Client: The target is an intradiol ring-cleavage dioxygenase domain-containing protein from a Steroidobacteraceae bacterium: MPSKLASIARIAPESEAGIPLVIDGVVKNLRGAPRANVVVYAYHTNVEGIYPPARNRHGTLKGWALTDAQGRYRFDSIRPGAYPGRTIAEHVHMHVIEPGSGTYYVDSLHFLDDPLLTAANRITGEQRAGSGLAMPERRDGVWYVRRDVILGRNIPGYRG

The starting minibinder is: QTRAELRAEFKRALRVAAESTRKPGGGAVPLPPMRSEAELRLLLELSAELIPPPPGDPPAAEDQ

In silico complex, binder last:
Amino acid sequence: MPSKLASIARIAPESEAGIPLVIDGVVKNLRGAPRANVVVYAYHTNVEGIYPPARNRHGTLKGWALTDAQGRYRFDSIRPGAYPGRTIAEHVHMHVIEPGSGTYYVDSLHFLDDPLLTAANRITGEQRAGSGLAMPERRDGVWYVRRDVILGRNIPGYRG
Amino acid sequence: QTRAELRAEFKRALRVAAESTRKPGGGAVPLPPMRSEAELRLLLELSAELIPPPPGDPPAAEDQ
Repeated sequence: MPSKLASIARIAPESEAGIPLVIDGVVKNLRGAPRANVVVYAYHTNVEGIYPPARNRHGTLKGWALTDAQGRYRFDSIRPGAYPGRTIAEHVHMHVIEPGSGTYYVDSLHFLDDPLLTAANRITGEQRAGSGLAMPERRDGVWYVRRDVILGRNIPGYRG
Repeated sequence: QTRAELRAEFKRALRVAAESTRKPGGGAVPLPPMRSEAELRLLLELSAELIPPPPGDPPAAEDQ
């Protein structure tokens, strides 16, 4: 847990093996207004598709970003590997934690260039807080993805 | 309210959130407002301990 919550959080230390990945987005309410002070929680596997051992089930590669006044957040990490021996595509698990409101999982981030991401998977997701499908772009050796978050979209019981 | 009571309150909320996360289509689980950054940080630490993978995701590759 970092000493200060900020809109930019580092999930993987710079020494972590893998290709650097930047995930960013804007958190908005159902009316399109940016929302500050929302926590986006993310965790994922290492480059080999393993959660590095930790006290909890999420491994060491995790982070919390607290949205800024424009609803912006960013994670600096590495691109996760797919689980070994499975047909499950690379992904980043994500949760919204909104104090004074609620908490819920959202669609995991998936990469549209991943050959394990089937056509059925592209159209059958719950689209919780919007789609988690993103086409990554590589610039200067770094993968970039955008994952905007629409608070409460397709979330039962949400009160916005 | 003591720190132990606050921790117990957050654990109860996060266990409800954990059950909601285990079910496809699980709903939002209410959270109280945070009165300080220290309370928020306590909630976030507990979230890493208690939130399970979403539905359809197998256990981490530890031992399977």

Where does it sit?

Consultant: Across target strands bearing Y41, W64, H93, H95, I97 and Y105, and the surrounding loops. The binder's second helix lies near the target's N-terminus and W64, a loop follows G100 to Y105, and the tail reaches Y51 and Y83. Every structure and binding effect here is computed, not measured. Each round alters the template, the best binder so far.

Client: Round one changes V to F at position 29, L to E at 31 and E to D at 49. V29 and L31 hydrogen-bond to the target's backbone around G100 to T103, and E49 forms a salt bridge with its R55.

Consultant: Predicted affinity falls sharply. No reliable bound structure emerges, so there are no new contacts to interpret and no single change to blame.

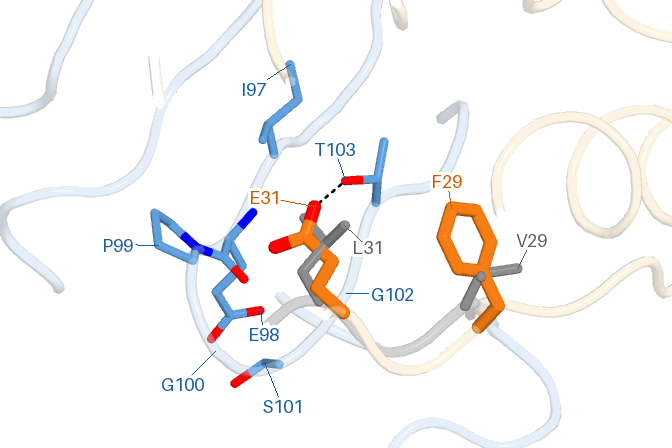
V to F at 29 and L to E at 31 near target I97 to T103, with old side chains gray, new ones orange and target residues blue. Each close-up shows one of several predicted models, with close polar atoms joined by dashes; only those that persist from model to model count as bonds in the text.

Client: What about P to Y at position 55, where proline rests against the target's Y105?

Consultant: It underperforms in silico. Tyrosine only grazes Y105 and E126, and the binder loses contacts with target G100. The compact proline probably fits better.

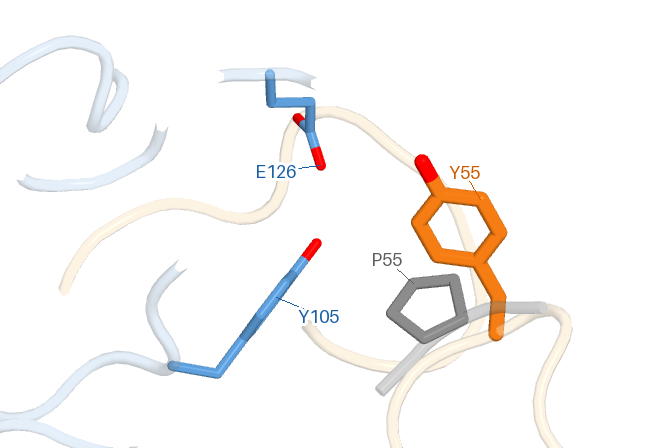
P to Y at 55, with target Y105 and E126.

Client: Next come E to L at position 9, G to D at 25 and E to A at 62. Only G25 has steady contacts, backbone hydrogen bonds to target Y105 and E126.

Consultant: Predicted affinity is much lower. None of the new residues engages steadily, and binder P58 leaves target R86 and I88. Losing G25's bonds may contribute, but it isn't isolated.

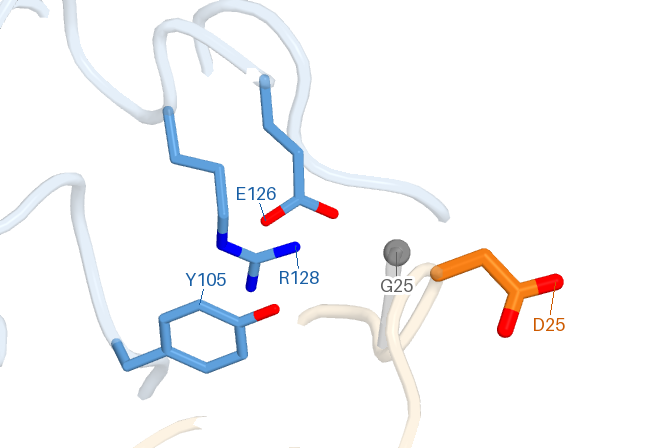
G to D at 25, with target Y105, E126 and R128.

Client: And S to F at position 47? This helix serine hydrogen-bonds to the target's W64.

Consultant: Predicted affinity rises, and this becomes the template. Phenylalanine nestles against target Y41, H95, I97 and T103. Covering that largely nonpolar strand surface apparently outweighs losing the serine's bond and the contacts with target G100.

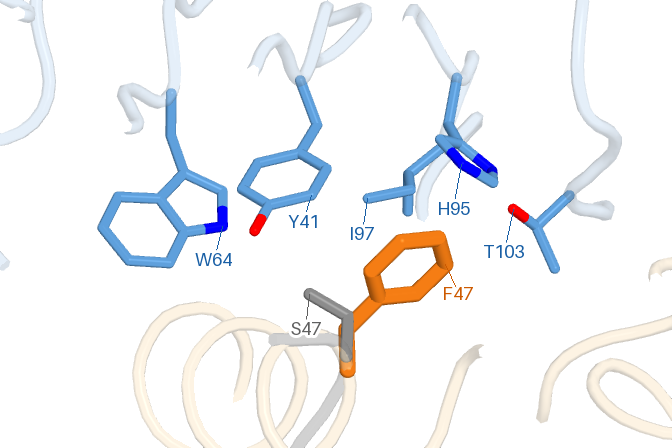
S to F at 47, with target Y41, W64, H95, I97 and T103.

Client: How about E to P at position 37? Glutamate now lies against the target's L5 and hydrogen-bonds to its backbone.

Consultant: Predicted affinity falls steeply. Proline makes no lasting contact, and the distant binder G25 loses its bonds too. The missing L5 contact and a constrained helix backbone may both matter.

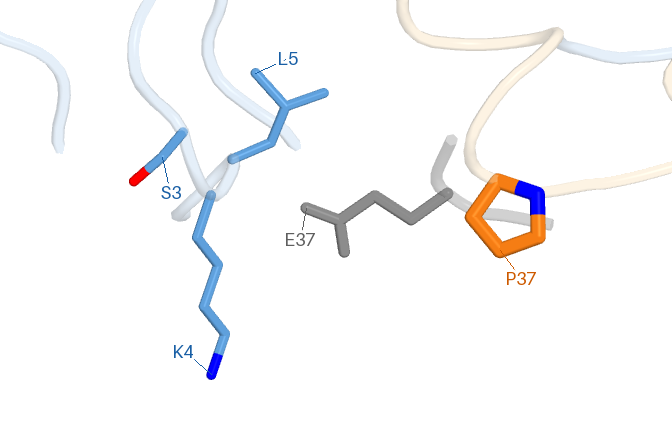
E to P at 37, with target S3, K4 and L5.

Client: What does G to D at position 25 do alone, given glycine's bonds to target Y105 and E126?

Consultant: It underperforms badly in silico. Aspartate bonds to Y105 but sits near the negatively charged E126. Repulsion is plausible in this arrangement of the loop.

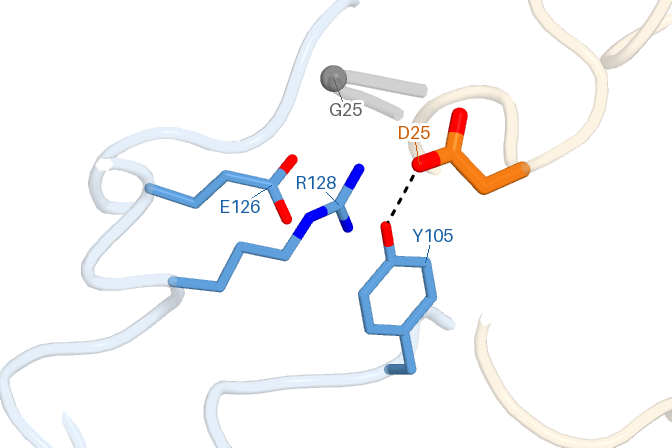
G to D at 25, with the old binder overlaid on the new pose, near target Y105, E126 and R128.

Client: Then L to F at position 43, where leucine just brushes the target's I97?

Consultant: Predicted affinity is essentially unchanged, so the template stays. The ring meets I97 more fully, but that seems to add little.

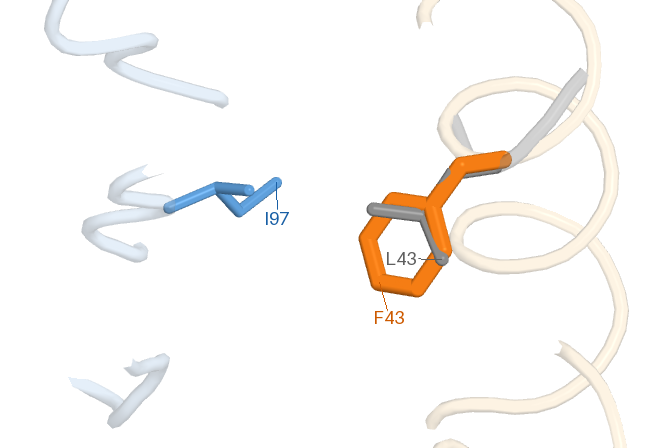
L to F at 43, with target I97.

Client: And D to L at position 57? Aspartate hydrogen-bonds to the target's Y83, H91 and H93.

Consultant: Predicted affinity is far lower. Leucine leaves that cluster and only skims target S108. Its hydrocarbon side chain cannot accept hydrogen bonds, which probably costs the tail an anchor.

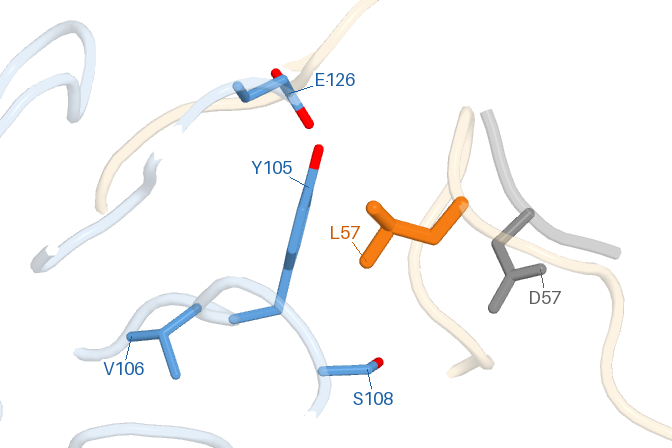
D to L at 57, with the old binder overlaid on the new pose, near target Y105, V106, S108 and E126.

Client: What about F to L at position 47, against target Y41, H95, I97 and T103?

Consultant: Predicted affinity holds about level, and the template keeps F47. Leucine retains Y41 and I97, suggesting that hydrophobic bulk matters more here than aromaticity.

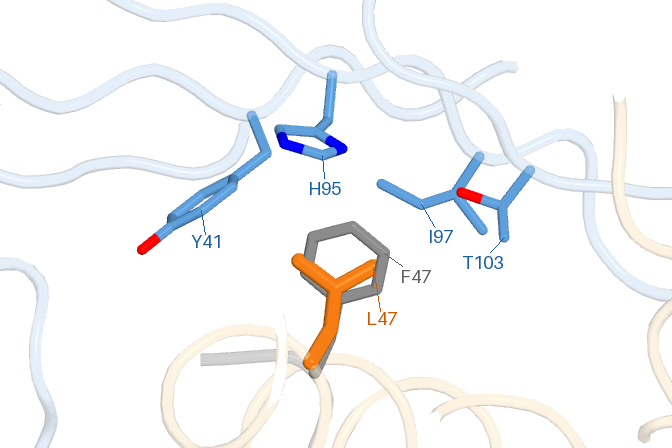
F to L at 47, with target Y41, H95, I97 and T103.

Client: Now P to Y at position 59, A to M at 60 and E to A at 62. Of these, only A60 steadily touches the target, at Y51.

Consultant: Predicted affinity falls a long way. Both larger residues meet Y51, and tyrosine also reaches target Y83, but binder T21 and G25 lose Y105. A bulkier tail may shift the binder at a cost elsewhere.

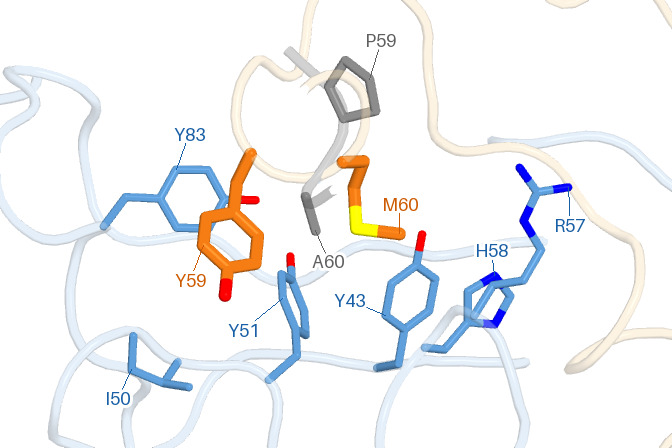
P to Y at 59 and A to M at 60, with the old binder overlaid on the new pose, near target Y51, R57 and Y83.

Client: Consider A to Q at position 28, L to M at 44 and P to L at 52. A28 contacts target Y104, P156 and Y158; L44 contacts L5, V39, W64 and I97; P52 lightly skirts H58 and its surroundings.

Consultant: The combination underperforms heavily in silico. Glutamine adds a bond to the target's R159 backbone and leucine meets its R57, but methionine loses I97. A looser hydrophobic fit is one possible cause.

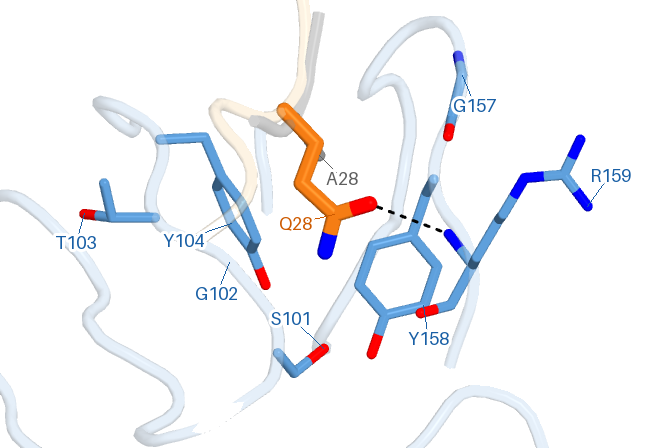
A to Q at 28, with target Y104, Y158 and R159.

Client: What of P to S at position 30, L to H at 31 and E to Q at 62? P30 grazes target S101 and G102, L31 bonds to S101's backbone and lies on G102 and T103, and E62 has no steady partner.

Consultant: Predicted affinity is markedly lower. Serine stays peripheral, histidine loses the S101 bond, and glutamine reaches target N56 and R57. Disturbing the loop's backbone pairing may be responsible.

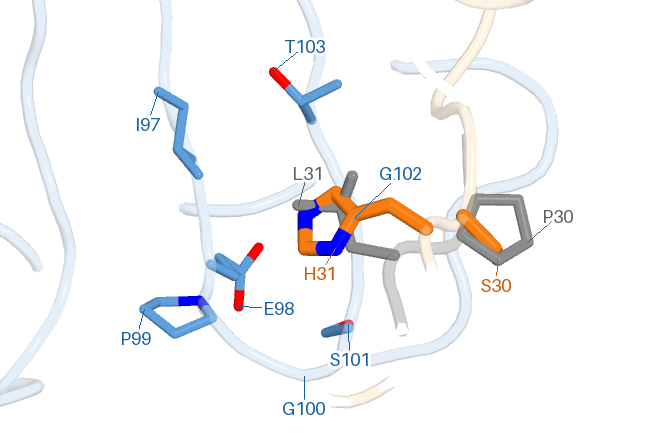
P to S at 30 and L to H at 31, with target I97 to T103.

Client: Next are L to F at position 43, P to F at 53 and P to Q at 59. L43 brushes target I97, P53 brushes Y43 and R57, and P59 has no regular contact.

Consultant: This outperforms the template in silico, and all three carry forward. F53 settles among target Y43, Y51, R57, H58 and H93, while F43 meets I97 and Q59 meets Y51. A ring suits those aromatic neighbours, and F43 alone is neutral, so F53 is the likeliest contributor, though it isn't isolated.

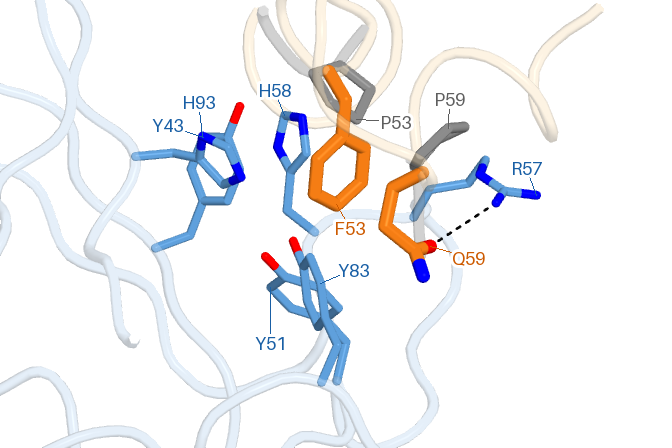
P to F at 53 and P to Q at 59, with target Y43, Y51, R57, H58 and H93.

Client: And G to S at position 26, L to V at 40 and A to G at 48? G26's backbone bonds to target R128, L40 touches L5, V39 and P99, and A48 lies loosely near W64.

Consultant: Predicted affinity hardly moves, leaving the template as it is. Serine keeps the R128 bond, valine loses V39, and glycine bonds to the target's R57 backbone. Gains and losses may cancel.

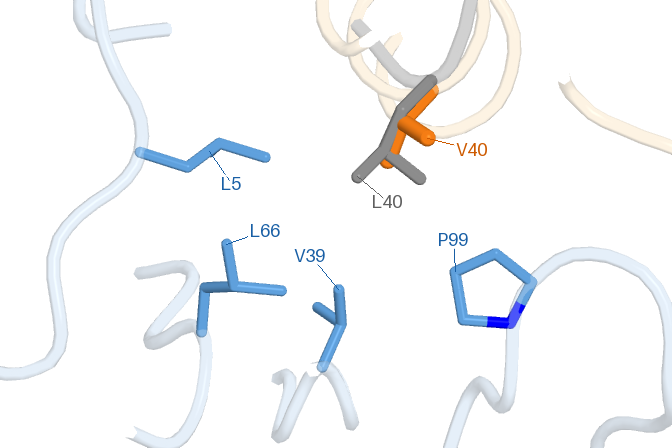
L to V at 40, with target L5, V39, L66 and P99.

Client: How does Q to R at position 59 fare? Glutamine leans on the target's Y51.

Consultant: Predicted affinity is similar, so Q59 stays. Arginine also leans on Y51, and its charge brings no evident benefit.

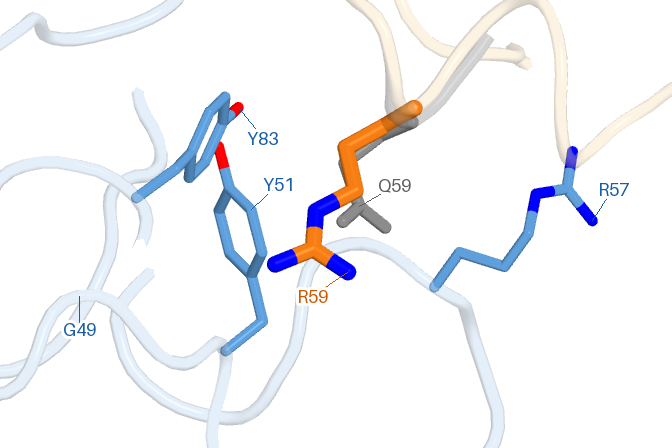
Q to R at 59, with target Y51, R57 and Y83.

Client: And E to W at position 45, which touches the target's M1?

Consultant: It matches the template in silico and isn't kept. Tryptophan retains M1 and adds target W64; the contacts don't explain why that gains nothing.

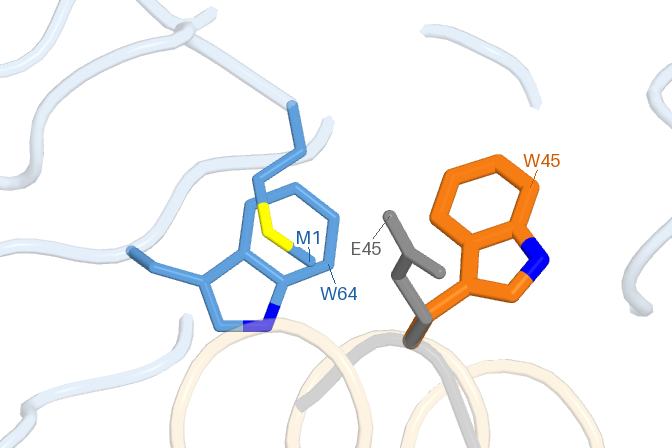
E to W at 45, with target M1 and W64.

Client: What about K to L at position 23, G to D at 25 and D to W at 63? K23 grazes target Y105, G25's backbone bonds to it, and D63 forms a salt bridge with target R57.

Consultant: Predicted affinity stays about the same, as does the template. Tryptophan trades the salt bridge for contact with target R57 and H58. Aspartate is no longer close to E126, and the backbones of binder L23 and P24 take over bonding to Y105. That rearrangement may explain why D25 is tolerated here.

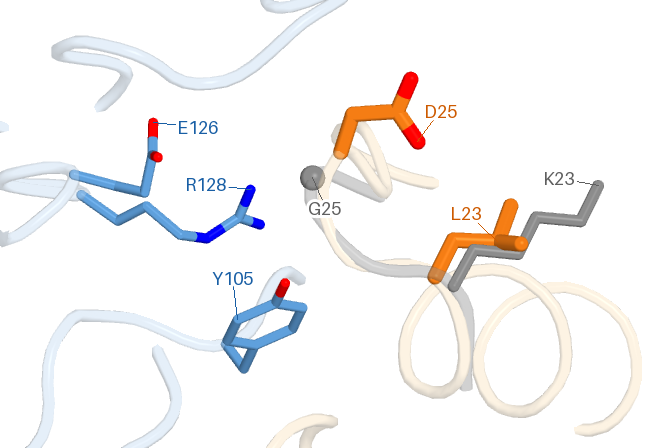
K to L at 23 and G to D at 25, with target Y105, E126 and R128.

Client: Which design is best overall?

Consultant: The one carrying F43, F47, F53 and Q59. Its predicted affinity is far higher than the starting design's, and its interface is confidently modelled: QTRAELRAEFKRALRVAAESTRKPGGGAVPLPPMRSEAELRLFLELFAELIPFPPGDPQAAEDQ

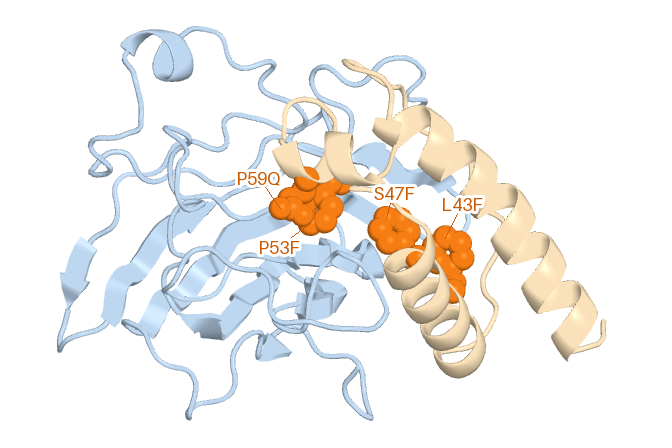
The final complex, with the target pale blue, the binder pale orange and side chains differing from the start as orange spheres.

Client: So what does this target want?

Consultant: The predictions favor a bulky hydrophobic residue, phenylalanine or leucine, at binder position 47 against target Y41 and I97, with L44 nearby. They probably favor an aromatic ring at 53 among target Y43, Y51 and H58. Aspartate at 57 supplies the hydrogen bonds to target Y83, H91 and H93, while proline at 55 and glutamate at 37 suit target Y105 and L5 respectively. The binder's loop from 25 to 32 is best left able to bond through its backbone.

They disfavor leucine at 57, tyrosine at 55, proline at 37 and a negative charge close to target E126. Extra bulk at 43 or 45 alone brings no predicted gain, so more contact does not by itself make a better design.